# Designing an antibody Fv against dodecin

The target is the bacterial flavin-binding protein dodecin (residues unprefixed): MPTYTVTIVNEHFTQSGEQESSDNIEAWKSAISSAIAIGADQVSHGSPFFGAEVIVTQGKQQLGRYVVSVGATSLKD

The starting Fv (heavy chain H:, light chain L:, each numbered sequentially): VH: EVQLVQSGAEVKKPGASVKVSCKASGYTFTEYYMHWVRQAPGQGLEWIGYIFPEKGIETYRRKFQGRVTMTADTSTSTVYMELSSLRSEDTAVYYCARALGPRPSRSAFDYWGQGTLVTVSS VL: DVQVTQSPSSLSASVGDRVTITCRSSQSLLSGDGKNLLSWYLHKPGKAPQLLIYEASTRLSGVPDRFSGSGSGTDFTLTISSLQPEDFATYYCQQVLTIAPTFGQGTKVEIK

Every structure and binding outcome here is a computational prediction, and none has been measured.

## CDR-H2 and the loops around H45

What do H:E58M in CDR-H2 and L:L97Q in CDR-L3 do to the starting design?

Result: The candidate is predicted to bind more tightly and becomes the incumbent. H:M58 keeps the backbone hydrogen bond with S16, on a target strand. L:Q97 rests against H45, in a target helix, as leucine did, but its amide also bonds to the H45 backbone. That may explain the gain, though neither mutation is tested alone.

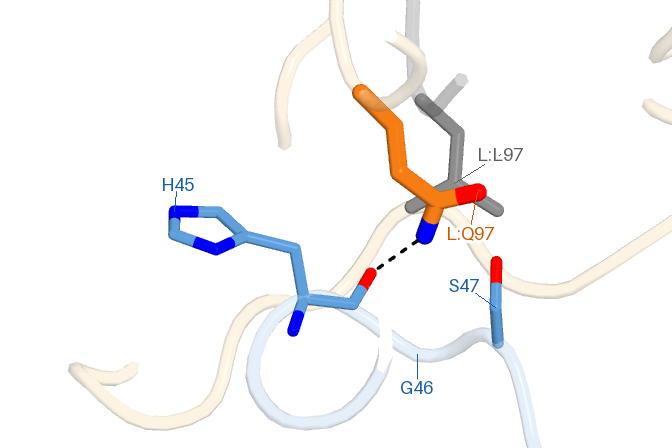
L:L97Q beside H45, G46 and S47, with the old side chain gray, the new one orange and target residues blue. Here and below, any dashes link polar atoms that lie close in one sampled model; a bond that most other predictions lack is treated as absent in the text.

How about H:P104A and H:R106Q in CDR-H3, with L:G32W in CDR-L1?

Result: A large predicted gain, and all three are kept. H:Q106 trades arginine's salt bridge to D41 and contacts with H45 for a hydrogen bond to Q42. L:W32 retains glycine's backbone bond to S44 and lays its broad ring against V43, S44 and A72. H:104 has no lasting contact either way, so the other two are likelier contributors.

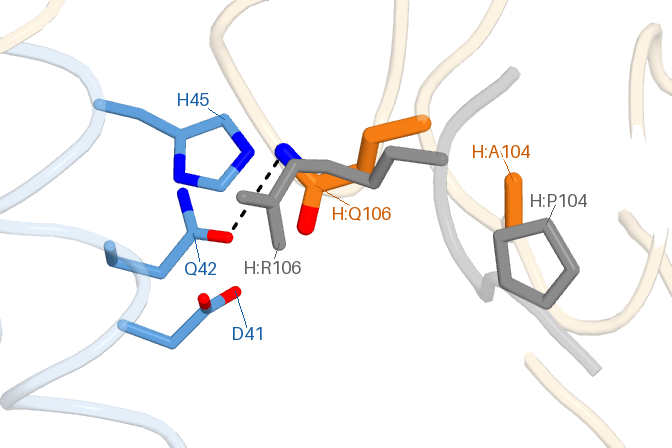
H:R106Q and H:P104A, with target D41, Q42 and H45.

What follows from two aspartates, H:F52D in CDR-H2 and L:S31D in CDR-L1?

Result: The pair is expected to help and is carried forward. H:52 stays off the target, L:D31 lies against H45 as serine did, and H:Y50 loses a hydrogen bond to Q15. These contacts do not explain the gain.

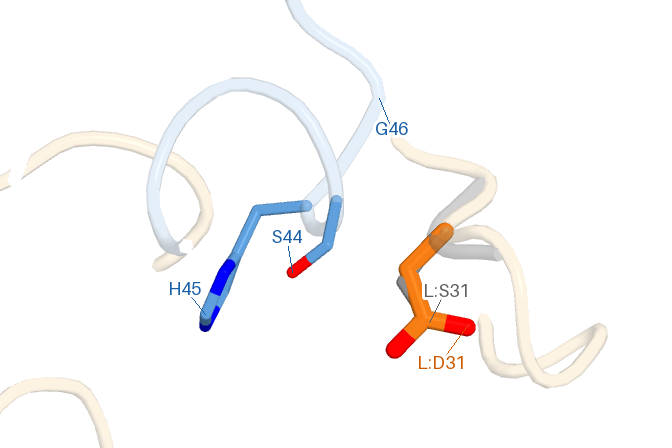
L:S31D, with target S44, H45 and G46.

What if H:P102A in CDR-H3 accompanies the reversions L:D31S and L:Q97L?

Result: Predicted binding is much weaker, so the incumbent stays. H:102 makes no stable contact before or after. Leucine's side chain cannot bond to the H45 backbone, and the bonds from H:Q106 to Q42 and L:W32 to S44 also disappear, suggesting that these interactions support one another.

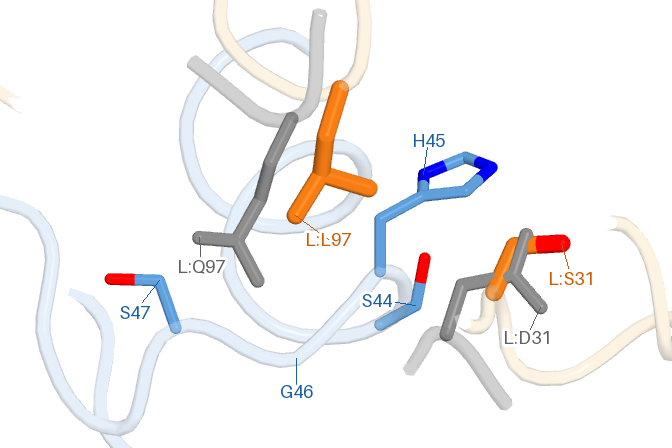
L:Q97L and L:D31S, with target S44 through S47.

## Between the strand and the helix

How do H:T59Y in CDR-H2 and L:I99N in CDR-L3 fare?

Result: They come out far behind in the prediction and are dropped. In the incumbent, both original residues touch F13, while H:T59 bonds to Q15 and L:I99 lies against Q42. The candidate cannot be placed reliably on the target, so crowding by tyrosine and lost hydrophobic contact are only guesses.

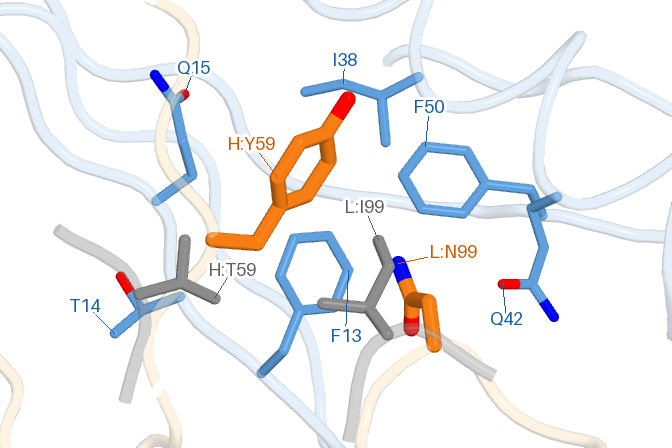
L:I99N and H:T59Y, with target residues including F13, Q15 and Q42.

What about H:I57H in CDR-H2, with L:D31I and L:L37R in CDR-L1?

Result: A large predicted loss, and none is kept. H:57 shifts from Q15 to G17, L:I31 still touches H45, and L:R37 replaces nonpolar contact with H45 by a hydrogen bond. L:W32 loses V43 and its backbone pairing with S44, so a disturbed CDR-L1 may be responsible.

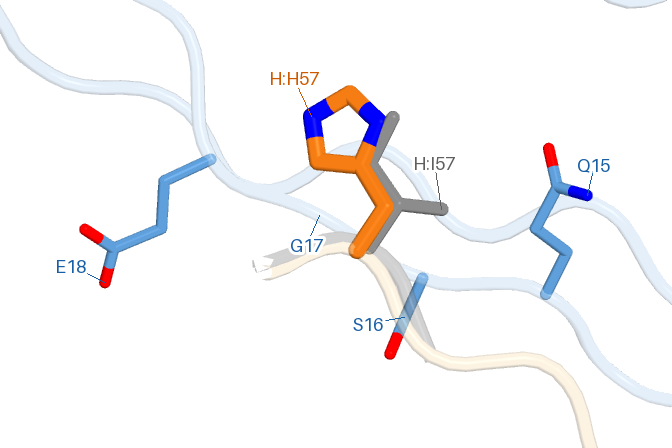
H:I57H, with target Q15 through E18.

Where does H:T59I lead when joined by L:I99L and L:A100Y in CDR-L3?

Result: This candidate is predicted to bind much worse and is discarded. No dependable model of the complex emerges. Isoleucine lacks threonine's hydroxyl, leucine branches differently from the isoleucine beside F13, and tyrosine adds bulk where alanine grazed H12; any could matter.

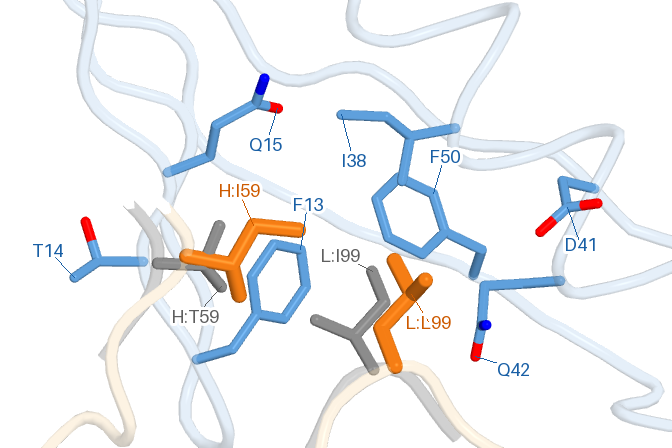
L:I99L and H:T59I, with target residues including F13, Q15, I38 and Q42.

## The end of the helix and its neighbours

What happens when L:Q97W joins the reversions H:M58E and H:Q106R?

Result: The set is expected to hurt, and the incumbent stands. H:E58 keeps the S16 backbone bond, and H:R106 regains D41 and H45. L:W97 spreads across H45, G46 and S47 but lacks glutamine's hydrogen bond, while L:W32 slides from V43 toward H45 and G46. The salt bridge and broader coverage apparently do not compensate.

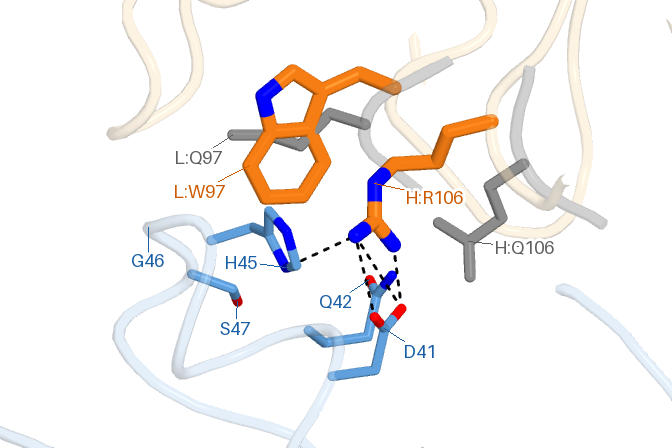
L:Q97W and H:Q106R, with target D41, Q42 and H45 through S47.

And L:Q97F with its CDR-L3 neighbour L:T98S?

Result: The pair falls far behind in the prediction and is set aside. L:F97 covers H45 and G46, but its ring cannot supply the bond to the H45 backbone. L:98 remains marginal. L:W32 loses V43 and its S44 bond, and L:L37 leaves H45, perhaps because the new ring displaces the helix end.

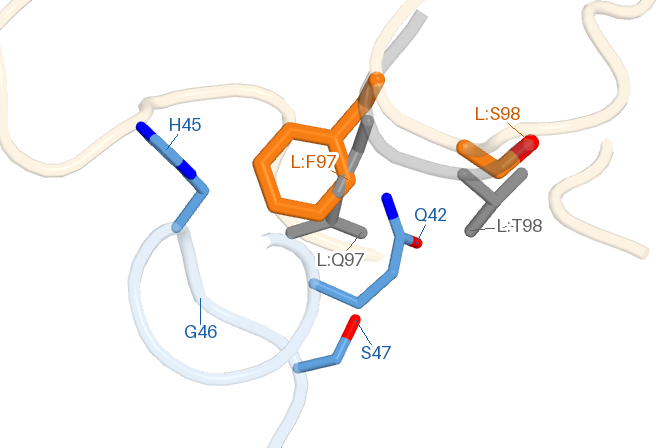
L:Q97F and L:T98S, with target Q42 and H45 through S47.

What comes of combining H:Q106R, L:D31Q and L:I99Q?

Result: Binding is predicted to weaken sharply, leaving the incumbent in place. H:R106 recovers the D41 salt bridge, and L:Q31 stays on H45. L:Q99 keeps F13 but exchanges Q42 for I38. Neither H:106 nor L:99 now holds Q42, a plausible cost alongside the loosening of L:W32 and L:L37.

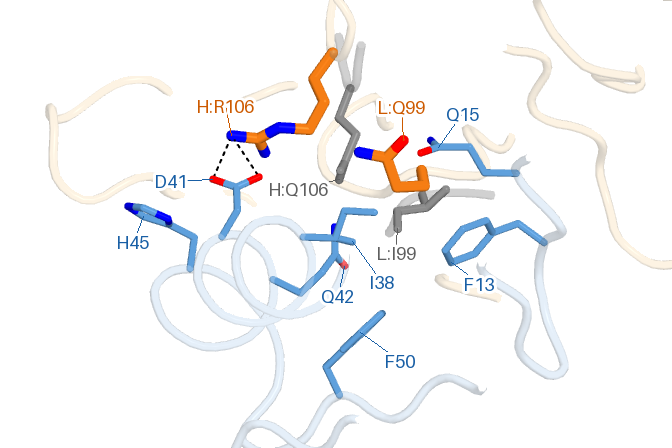
L:I99Q and H:Q106R, with target residues including F13, I38, D41 and Q42.

How does a candidate with H:T59L, L:D31H and L:T98Y compare?

Result: It is predicted to bind far more weakly and is rejected. L:H31 and L:Y98 add hydrogen bonds to H45. However, H:L59 touches F13 and Q15 without threonine's bond to Q15, and L:W32 loses V43 and its S44 bond. The new bonds seem to be worth less than the interactions lost.

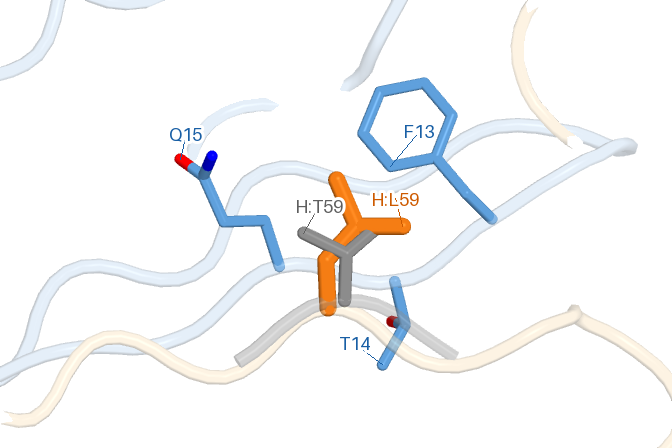
H:T59L, with target F13, T14 and Q15.

## CDR-L1 and the strand edge

What is the effect of H:M58L, L:L37K and L:A100N?

Result: A steep predicted loss, so the incumbent remains. H:L58 preserves the S16 backbone bond, and L:N100 only brushes H12, like alanine. L:K37 largely withdraws from H45, and the bonds from H:Q106 to Q42 and L:W32 to S44 vanish. A positive charge may suit L:37 poorly, as the earlier arginine also suggests.

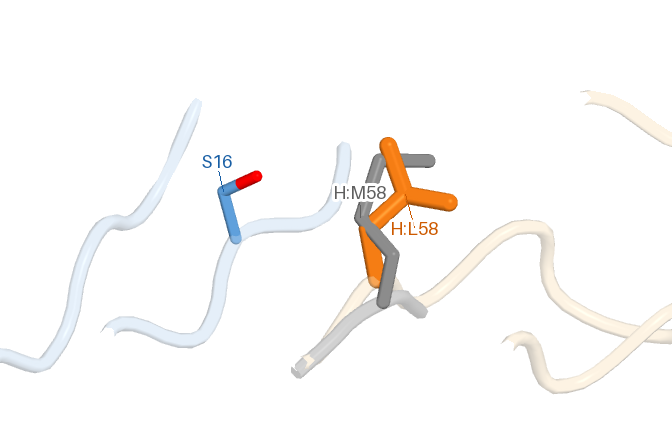
H:M58L, with target S16.

What do L:Q27T in CDR-L1, L:W32F and L:Q97N bring?

Result: They are expected to hurt considerably and are not retained. L:T27 gives up a faint contact with S47. L:N97 preserves the H45 interactions, but L:F32 touches S44 and G46 without reaching V43 or A72, and L:I99 loses its backbone bond to Q42. Tryptophan's larger ring may therefore matter.

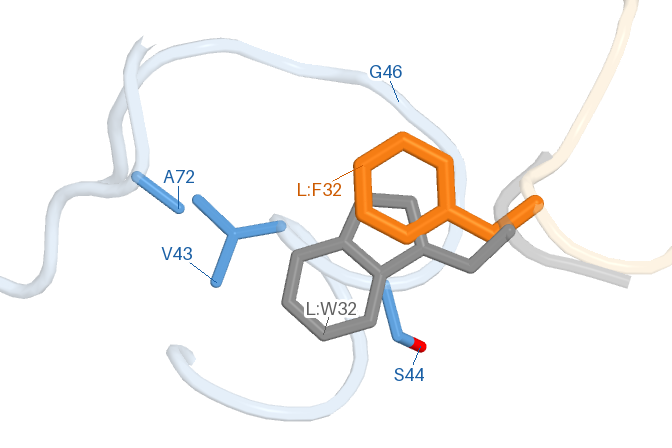
L:W32F, with target V43, S44, G46 and A72.

How about H:Q106N together with L:L37Y?

Result: The prediction puts them far behind the incumbent, which stays. H:N106 rests on H45 instead of bonding to Q42, possibly because it is a carbon shorter. L:Y37 still meets H45, but L:W32 loses V43 and its S44 bond, which could reflect crowding.

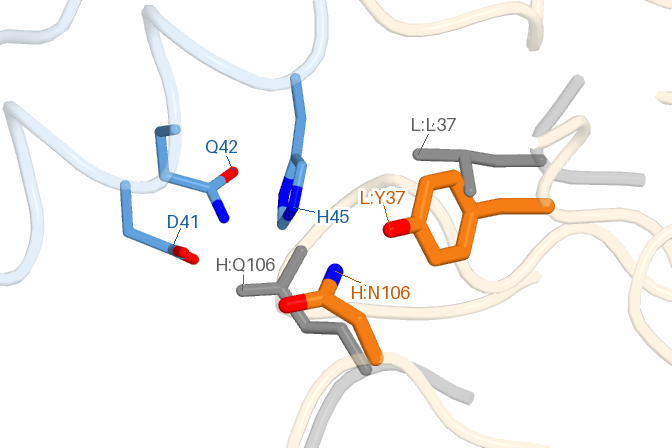
H:Q106N and L:L37Y, with target D41, Q42 and H45.

Does anything change with H:I57L and L:D31S?

Result: The candidate is predicted to bind worse and is dropped. H:L57 adds S16 to its Q15 contact, and L:S31 remains on H45. Meanwhile H:T59 leaves F13 and H:Q65 leaves T14, suggesting a poorer fit along the strand, though removing the aspartate could also count.

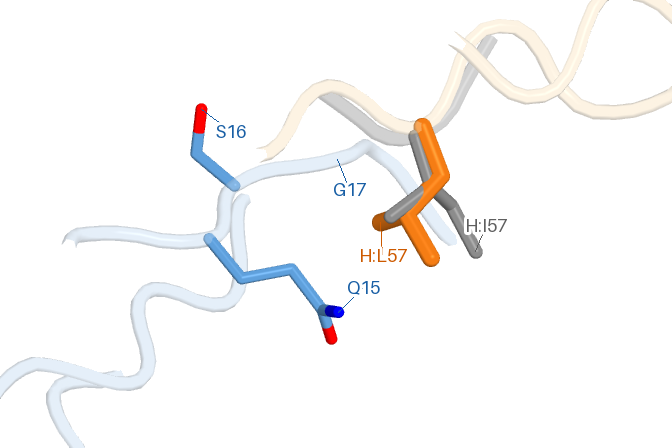
H:I57L, with target Q15, S16 and G17.

## CDR-L3 and the heavy-chain loops

What if H:M58L and H:P102A are combined with L:P101S in CDR-L3?

Result: This candidate comes out ahead in the prediction and becomes the incumbent. H:L58 keeps the S16 bond, and neither proline site contacts the target steadily, before or after. L:A100 now settles against H12, perhaps freed by the loss of the adjacent proline. Both heavy-chain mutations also appear in losing candidates, so a group's outcome cannot be assigned to each member.

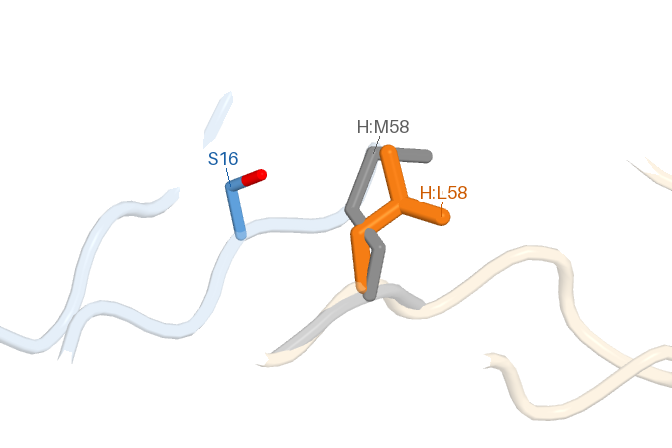
H:M58L, shown beside target S16.

Where do L:W32T and the CDR-L3 mutations L:V96Y and L:Q97H take this incumbent?

Result: To a large predicted loss, and they are discarded. L:H97 reproduces glutamine's H45 interactions, while L:Y96 loses valine's faint touch there. Small L:T32 retains only contact with S44, without the backbone bond, V43 or A72. That probably contributes, along with lost bonds from L:Q27 to S47 and L:I99 to Q42.

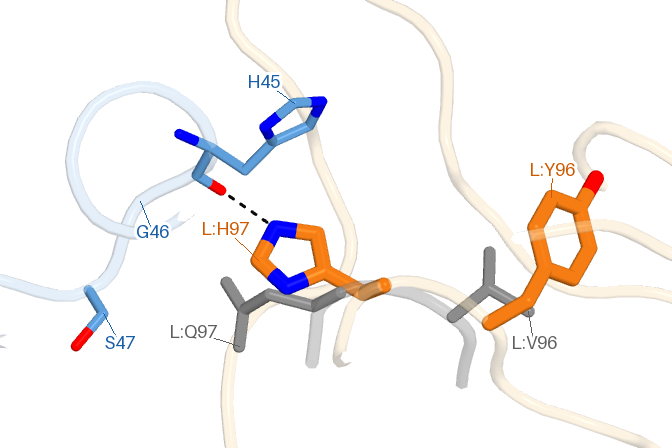
L:Q97H and L:V96Y, with target H45, G46 and S47.

## The whole interface

The best design, predicted to bind far more tightly than the start, carries H:F52D, H:E58L, H:P102A, H:P104A, H:R106Q, L:S31D, L:G32W, L:L97Q and L:P101S.

Its sequence: VH: EVQLVQSGAEVKKPGASVKVSCKASGYTFTEYYMHWVRQAPGQGLEWIGYIDPEKGILTYRRKFQGRVTMTADTSTSTVYMELSSLRSEDTAVYYCARALGARASQSAFDYWGQGTLVTVSS VL: DVQVTQSPSSLSASVGDRVTITCRSSQSLLDWDGKNLLSWYLHKPGKAPQLLIYEASTRLSGVPDRFSGSGSGTDFTLTISSLQPEDFATYYCQQVQTIASTFGQGTKVEIK

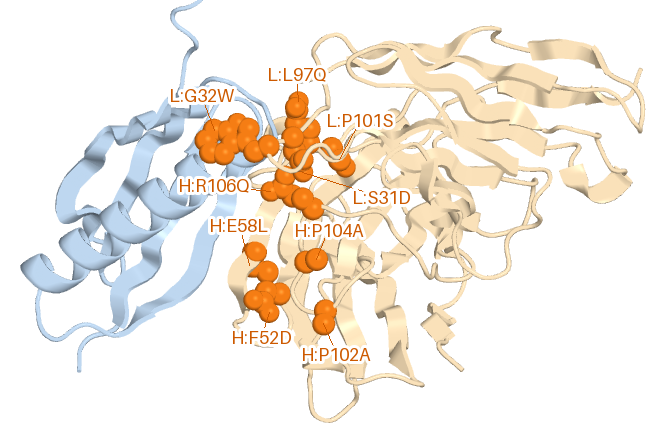
The final complex, with the target pale blue, the binder pale orange and side chains that differ from the start as orange spheres.

What does dodecin want from a binder? Because mutations always come in groups, each preference is an inference. Along the target strand, the predictions favor backbone pairing from H:58 to S16, H:Y60 to T14 and H:R62 to H12. H:58 keeps its bond with glutamate, methionine or leucine, whereas H:59 appears to need a small side chain that can bond to Q15, as threonine does.

At the helix, they favor a broad tryptophan at L:32 across V43, S44 and A72, and glutamines at L:97 and H:106 that reach the H45 backbone and Q42, respectively. Hydrophobic L:I99 spans F13 and Q42, while L:L37 and L:D31 flank H45.

The predictions disfavor candidates that shrink L:32, put charge or extra bulk at L:37, put large hydrophobic residues at L:97, or replace H:T59 or L:I99. They give no support to adding a D41 salt bridge or further H45 bonds at the price of unseating L:W32.